Side-chain swaps in a minibinder against HutX

The target was the heme utilization cytosolic carrier protein HutX from Pseudomonadota.

Target sequence: MNKSDEKQAGLSEAIQQNAGAPLEQIAQENQVSTLEVVRCLPDAEAVITGGEAFNTIMDHMSSWGKITFITNANDVVLEAKGEIPKGSIAHGYFNMNGPAFGGHIKYDHCLAICFVSRQLFGKDSHSVQFYNRDGDCMFKVYLGRDANRQLLPDQVDKYLELRSRYTG

Starting minibinder sequence: SKLAERIIQKVFNELVERVNKEAKDKEQVSAISDEYLAKFKRELKEAGELNEKDIARFKRMIRFLLRHAFL

In silico complex, binder last:
């Protein structure tokens, strides 16, 4: 077994022993990038596609209703709840502007887009996570929940349908 | 140590179960987490395992819980 296989085996074991822990926590404790952790998730928990799907995936998510948009700017973790606005590509950015939030994303820096379905602190969680070429998460979109903290069935259906387009 | 690792996992799992059952917002998650940090320190002390490294790790686990609660 070469060094790469030993590293993957060790990380896969760490994932199994930390089921329900955030991917960032696992990455930090094992001194790897978060994308490396995602690549070691079981196939049932992660579907990974390339950054070329950025515009298509954002457009689909704009129809999902209220979600949580999260970005980590090192000293700030920003959480914004609302609908993802329709956006357009111009001048090197994906540009979106909506009532809940908006912004400009360097979409061509996105290497991988990951559909992550796993337990998070004992509860089922679905998210679409966008990774740059350094393997760092640019931002994440988590599906919303109702007043009882349950996932919204219509959103889950839309998430699974989109995810299924990238399986395989 | 293996004993300290078992205490970390036991107490943190209890914290998560309590949060899932009882917490209504992140303020309540924070209050319950403070209670369990104190519990964790007591259990480490009783086991002869009290140390700053494991306390710091438990605090980091709480911070991840606070960030990800209700996602």
């Amino acid at each position: 077994m070469n060094k790469s296989d030993e590293k993957q085996a060790g990380l896969s074991e760490a994932i199994q022993q930390n089921a329900g822990a955030p991917l960032e926590q696992i990455a930090q404790e094992n001194q790897v990038s978060t994308l490396e952790v995602v690549r070691c998730l079981p196939d049932a928990e992660a579907v990974i596609t390339g950054g070329e799907a950025f515009n298509t995936i954002m457009d689909h998510m704009s129809s999902w209703g209220k979600i949580t948009f999260i970005t980590n700017a090192n000293d700030v973790v920003l959480e914004a709840k609302g609908e993802i606005p329709k956006g357009s590509i111009a001048h090197g950015y994906f540009n979106m502007n909506g009532p809940a939030f908006g912004g400009h994303i360097k979409y061509d820096h996105c290497l991988a887009i990951c559909f992550v379905s796993r337990q998070l602190f004992g509860k089922d969680s679905h998210s679409v996570q966008f990774y740059n070429r350094d393997g760092d998460c640019m931002f994440k979109v988590y599906l919303g929940r109702d007043a009882n903290r349950q996932l919204l069935p219509d959103q889950v259906d839309k998430y699974l349908e989109l995810r299924s387009r990238y399986t395989g | 140590s293996k004993l300290a690792e078992r205490i970390i996992q036991k107490v943190f799992n209890e914290l998560v179960e309590r949060v899932n059952k009882e917490a209504k917002d992140k303020e309540q998650v924070s209050a319950i987490s403070d209670e369990y940090l104190a519990k964790f320190k007591r259990e480490l002390k009783e086991a002869g395992e009290l140390n700053e490294k494991d306390i710091a790790r438990f605090k980091r686990m709480i911070r991840f819980l606070l960030r990800h609660a209700f996602l």

All structures and binding effects described here were computed, and would need experiments to confirm them.

1. With p.Val16Tyr and p.Arg57Ala, computed binding went down sharply. In the parent sequence, meaning the best design so far, binder Val16 lay against target Phe121 and binder Arg57 formed a salt bridge with target Glu29. Alanine could not keep that charge pair, and tyrosine may have been too bulky, but the new design could not be placed reliably. Neither swap was kept.

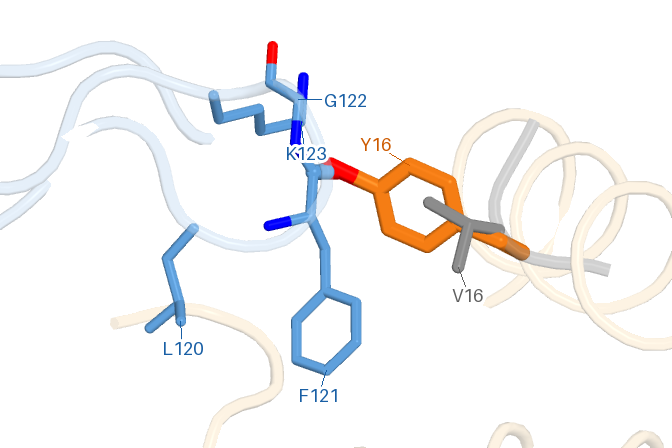
The p.Val16Tyr swap near target Leu120, Phe121, Gly122 and Lys123, with the old side chain gray, the new one orange and target residues blue. Dashes in these pictures mark polar contacts in a single prediction; the text goes by what most predictions agree on, which may be fewer bonds.

2. The design carrying p.Arg57Asn and p.Met61Val was predicted to bind more weakly. In the binder's third helix, the short, neutral Asn57 lost the salt bridge to target Glu29, while Val61, like the methionine before it, only grazed the target. New hydrogen bonds to target Arg149 apparently did not compensate, and the parent sequence stayed.

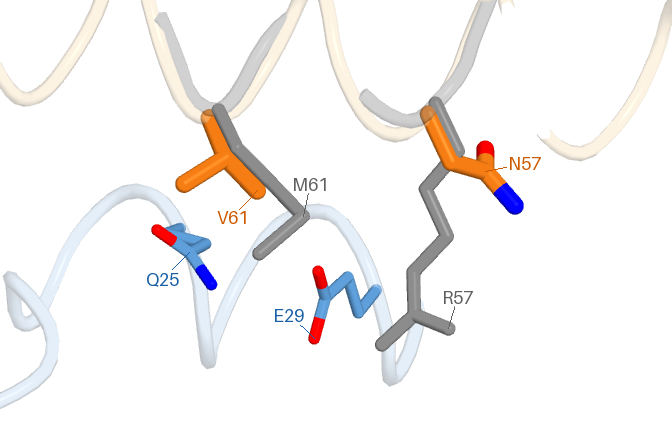
The p.Met61Val and p.Arg57Asn swaps beside target Gln25 and Glu29.

3. Together, p.Phe64Lys and p.Arg67Asp were predicted to diminish binding. Binder Phe64 had covered target Pro22, Glu24 and Gln25, whereas lysine made only glancing contact, suggesting that this patch suited a broad ring. Binder Asp67 remained at the fringe of target Glu79, and the salt bridge to target Glu29 disappeared. Both swaps were dropped.

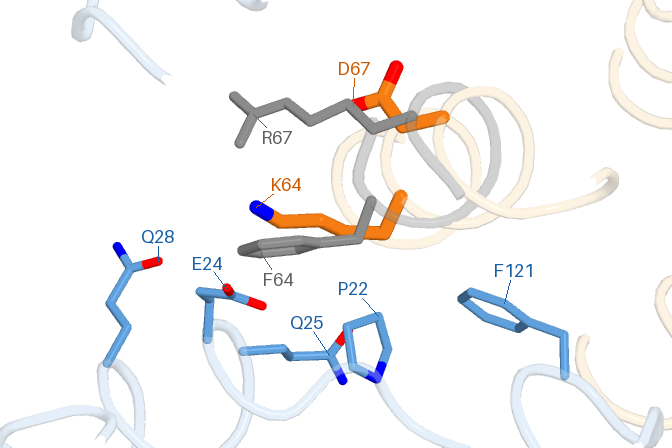
The p.Phe64Lys and p.Arg67Asp swaps with target Pro22, Glu24, Gln25, Gln28 and Phe121.

4. After p.Ala23Glu, p.Lys26Gly, p.Leu65Gln and p.Leu71Phe, the modelled interaction got weaker. The binder sat differently, its Gln65 hydrogen bonding to the backbone of target Gly20 and Phe121. Binder position 23 lost its backbone hydrogen bond to target Arg149, and position 26 its salt bridge to target Glu79. The binder's terminal Leu71 had rested on target Thr68, Ile70 and Tyr142, but Phe71 offered only a backbone hydrogen bond to target Arg149. None was retained.

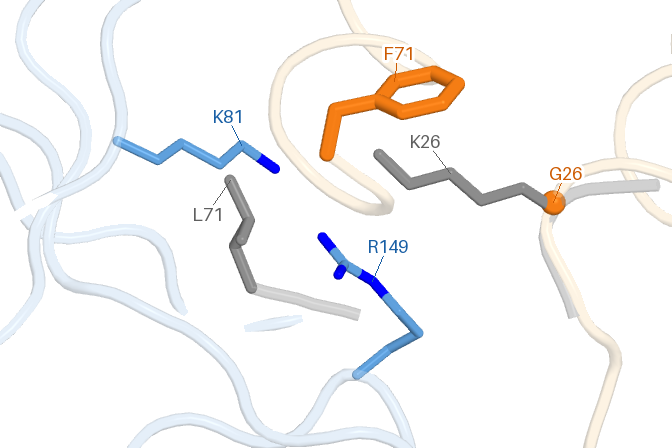
The p.Leu71Phe and p.Lys26Gly swaps near target Lys81 and Arg149, with the old binder laid onto the new pose.

5. A design combining p.Asn20Glu, p.Leu65Phe, p.His68Leu and p.Phe70Tyr was predicted to bind far worse and was set aside. Binder Asn20 had hydrogen bonded to the backbone of target Phe121, binder Leu65 and His68 had packed against that same residue, and binder Phe70 had met target Arg149. No dependable arrangement emerged, so the damage could not be traced to one swap.

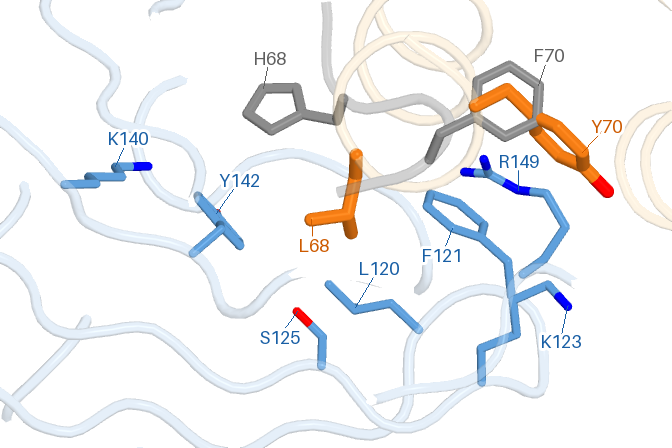
The p.His68Leu and p.Phe70Tyr swaps among target residues including Phe121, Lys140, Tyr142 and Arg149.

6. Pairing p.Leu65Val with p.Phe70Trp sent computed binding steeply down. The original binder residues had leaned on target Phe121 and Arg149, respectively. Valine is shorter than leucine and less suited to a helix, and tryptophan needs more room than phenylalanine. Either could have mattered, but the binder's placement was too uncertain to tell. The parent sequence stood.

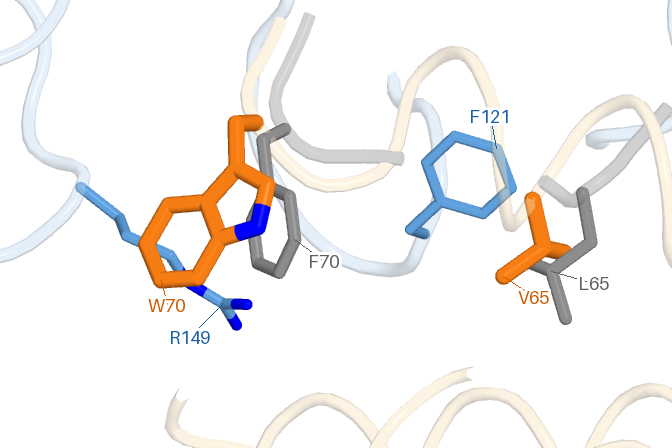
The p.Phe70Trp and p.Leu65Val swaps with target Phe121 and Arg149.

7. The swaps p.Lys24Ile and p.Leu65Met made the modelled interaction weaker and were not kept. Binder Met65 still lay against target Phe121, and binder loop position 24 lost only a faint touch with target Arg149. These small contact changes did not explain the result.

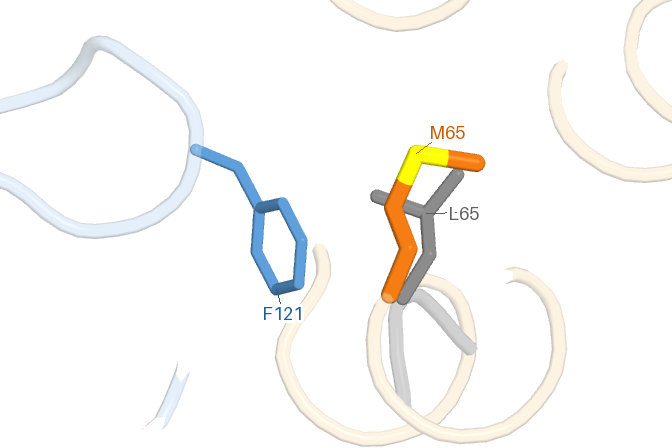
The p.Leu65Met swap beside target Phe121.

8. With p.Ala23Lys, p.Arg57Leu, p.Phe64Gly and p.Leu71Phe, the design was predicted to bind much more weakly. The swaps removed the charge facing target Glu29 and the ring covering target Pro22, Glu24 and Gln25, and altered residues that had met target Arg149 and Tyr142. Glycine may also have loosened the binder's third helix, though no trustworthy complex was obtained. All were discarded.

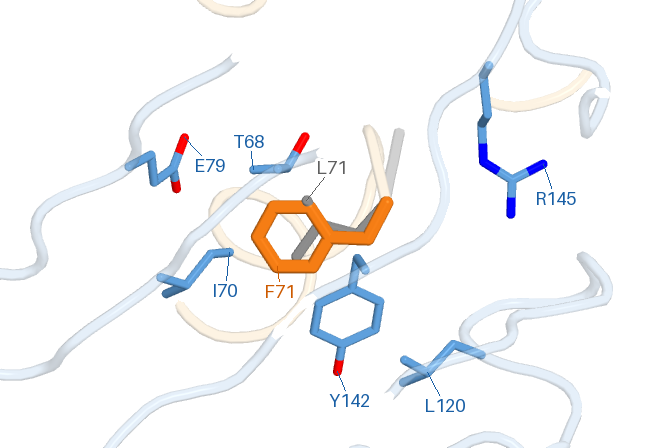
The p.Leu71Phe swap near target residues including Thr68, Ile70, Tyr142 and Arg145.

9. Introducing p.Asn20Val and p.Arg60His was predicted to diminish binding. Binder Asn20 had touched target Lys123 and hydrogen bonded to the backbone of target Phe121, a bond that valine's side chain cannot make. Binder Arg60 had merely brushed target Gln28, so the lost amide seemed the likelier cause, although the new contacts were unresolved. The parent sequence was retained.

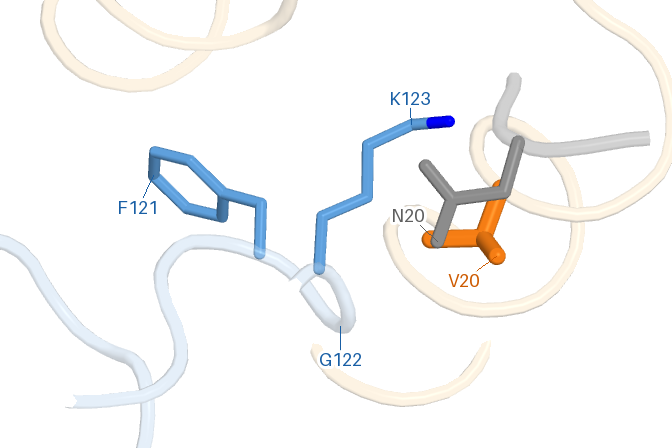
The p.Asn20Val swap with target Phe121, Gly122 and Lys123.

10. The combination of p.Lys24Arg, p.Phe64Trp, p.Leu65Phe and p.Phe70Asp left computed binding about level. Binder Trp64 preserved the packing on target Pro22, Glu24 and Gln25, as binder Phe65 did on target Phe121. Binder Asp70 gave up packing on target Arg149 and brought a like charge near target Glu79, while binder Arg24 found no lasting partner. Backbone hydrogen bonds to target Lys123 and Arg149 appeared, but the salt bridge to target Glu29 vanished. Gains and losses may have cancelled, and the parent sequence stayed.

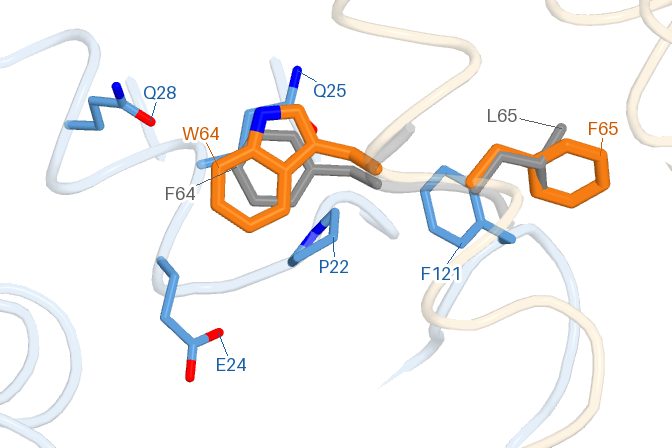
The p.Phe64Trp and p.Leu65Phe swaps beside target Pro22, Glu24, Gln25, Gln28 and Phe121.

11. With p.Phe12Trp, p.Ala23Leu, p.Phe64Arg and p.Leu71Arg, the modelled interaction got far weaker. Binder Phe12 had contacted target Phe121, binder Phe64 the patch around target Pro22, and binder Leu71 the surface around target Ile70. Charged arginines plausibly suited the latter sites poorly, but there was no reliable structure to check. Nothing was carried forward.

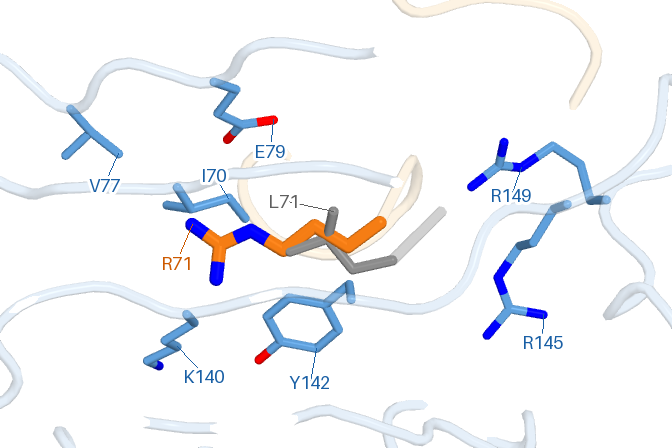
The p.Leu71Arg swap among target residues including Ile70, Lys140, Tyr142 and Arg145.

12. The design bearing p.Ala23Lys, p.Lys26Asn, p.Phe64Lys and p.Leu71Ile was predicted to bind much worse and was dropped. It lacked the charge that had paired with target Glu79 and, like design 3, replaced the binder's ring at position 64 with lysine. Binder Lys23 might also have been repelled by target Arg149, although the geometry remained uncertain.

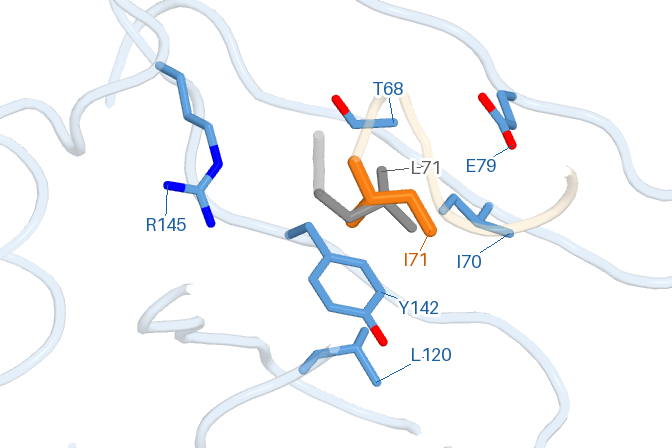
The p.Leu71Ile swap near target residues including Thr68, Ile70 and Tyr142.

13. Under p.Ala23Glu, p.Met61Asn, p.Phe70Glu and p.Leu71Gln, computed binding went down a long way. The binder's tail had laid Phe70 on target Arg149 and Leu71 on target Thr68, Ile70 and Tyr142. Making both polar probably sacrificed useful hydrophobic burial, but the design found no well-defined position and no swap was isolated. The parent sequence remained.

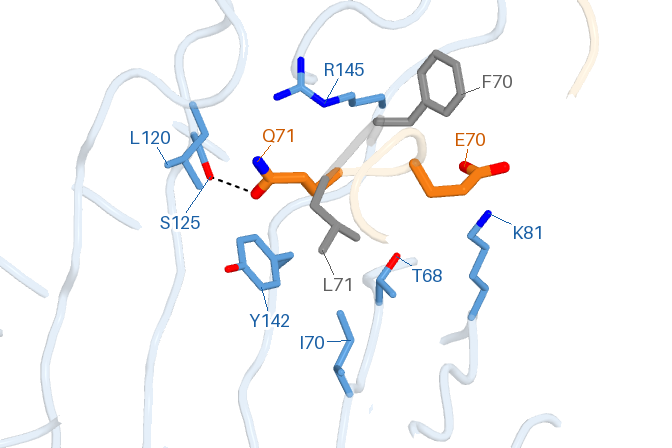
The p.Leu71Gln and p.Phe70Glu swaps with target residues including Ile70, Lys81, Tyr142 and Arg145.

14. Together, p.Arg67Ile and p.His68Tyr were predicted to boost binding. Binder Arg67 had scarcely reached target Glu79, whereas isoleucine settled on the nonpolar target Val77. Binder Tyr68 kept histidine's contacts with target Pro22, Leu120 and Phe121, added target Tyr142, and hydrogen bonded to target Glu24 and Lys140. A longer aromatic side chain with a hydroxyl tip seemed to suit this mix of nonpolar and charged groups, though either swap could have driven the gain. Binder Leu71 lost contact with target Ile70. This design became the parent sequence.

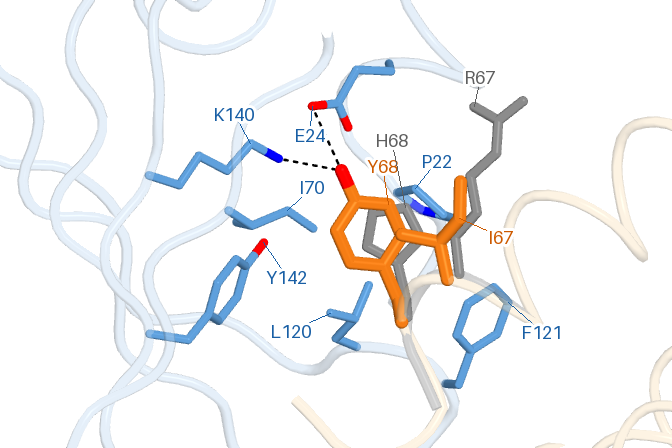
The p.His68Tyr and p.Arg67Ile swaps among target residues including Pro22, Glu24, Phe121, Lys140 and Tyr142.

15. Adding p.Lys53Ala and p.Leu65Phe gave a design predicted to bind more tightly. Binder position 53 had no persistent target contact before or after. Binder Phe65 took over leucine's place against target Phe121, perhaps with a better fit between rings, though it was not tested alone. Binder Tyr68 gained packing on target Glu24, and the tail's backbone gained hydrogen bonds to target Ser125 and Arg145. Both swaps joined the parent sequence.

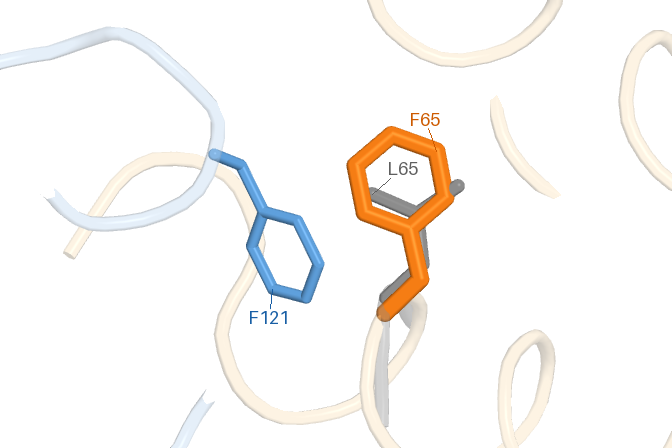
The p.Leu65Phe swap next to target Phe121.

16. With p.Ile8Leu, p.Val16Ile, p.Ala69Val and p.Leu71Val, the modelled interaction got stronger. Binder Leu8 stayed out of contact, Ile16 still met target Phe121, and binder Val69 gained a backbone hydrogen bond to target Lys123. The smaller binder Val71 kept target Tyr142 and Arg145 but released Thr68 and Ser125. Binder Tyr68 traded target Leu120 for Ile70, while binder Phe12 and Asn20 lost packing on target Phe121 and Lys123, respectively. This mixed exchange pointed to no single cause. All four swaps entered the parent sequence.

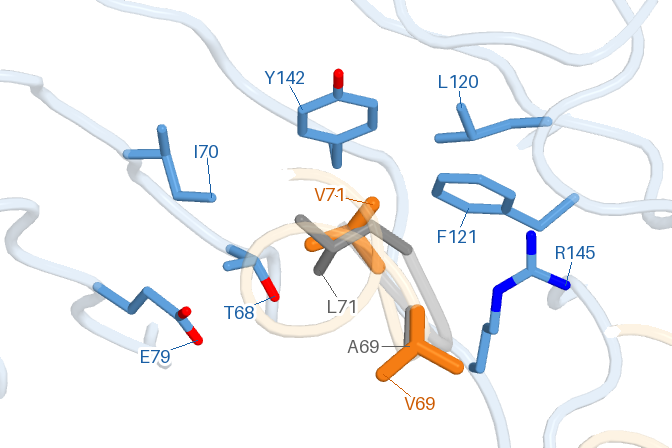
The p.Leu71Val and p.Ala69Val swaps near target residues including Ile70, Phe121, Tyr142 and Arg145.

17. The swaps p.Lys26Asn, p.Arg57Ile, p.Met61Ser and p.Phe70Thr were predicted to diminish binding greatly. The salt bridges to target Glu79 and Glu29 went, along with packing on target Arg149. Binder Ser61 hydrogen bonded to target Gln25, and binder Thr70 to target Glu79 and, through its backbone, Lys81. These bonds and some regained packing elsewhere apparently could not replace the charge pairs and the ring. The swaps were rejected.

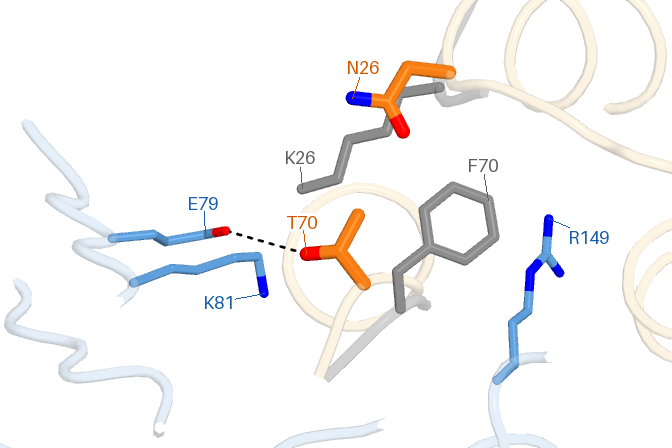
The p.Phe70Thr and p.Lys26Asn swaps with target Glu79, Lys81 and Arg149.

Design 16 was the best overall, with a confidently modelled interface, and was predicted to bind far better than the start. It carried p.Ile8Leu, p.Val16Ile, p.Lys53Ala, p.Leu65Phe, p.Arg67Ile, p.His68Tyr, p.Ala69Val and p.Leu71Val.

Final sequence: SKLAERILQKVFNELIERVNKEAKDKEQVSAISDEYLAKFKRELKEAGELNEADIARFKRMIRFFLIYVFV

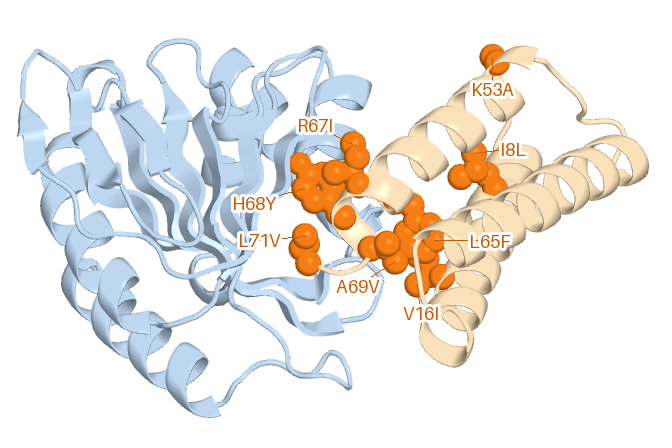
The whole final complex, with the target pale blue, the binder pale orange and side chains that differ from the start as orange spheres.

The predictions favored a binder that surrounded target Phe121 with hydrophobic side chains, here Ile16, Phe65 and Tyr68, while the amide of binder Asn20 held its backbone. Binder Tyr68 also reached target Glu24 and Lys140 with hydrogen bonds, and its aliphatic neighbor Ile67 covered target Val77. The preferred designs kept an aromatic ring at binder position 64 against target Glu24 and Gln25. Their tails stayed nonpolar, with phenylalanine at 70 on target Arg149 and leucine or valine at 71 on target Tyr142. Positive charges at binder positions 26 and 57 paired with target Glu79 and Glu29.

The predictions disfavored designs that removed those charges, replaced binder Asn20, put a charged residue or glycine at position 64, or made position 71 polar. Because swaps always came in groups, these preferences depended on context: binder Phe65 appeared in designs whose computed binding fell sharply, held level and rose.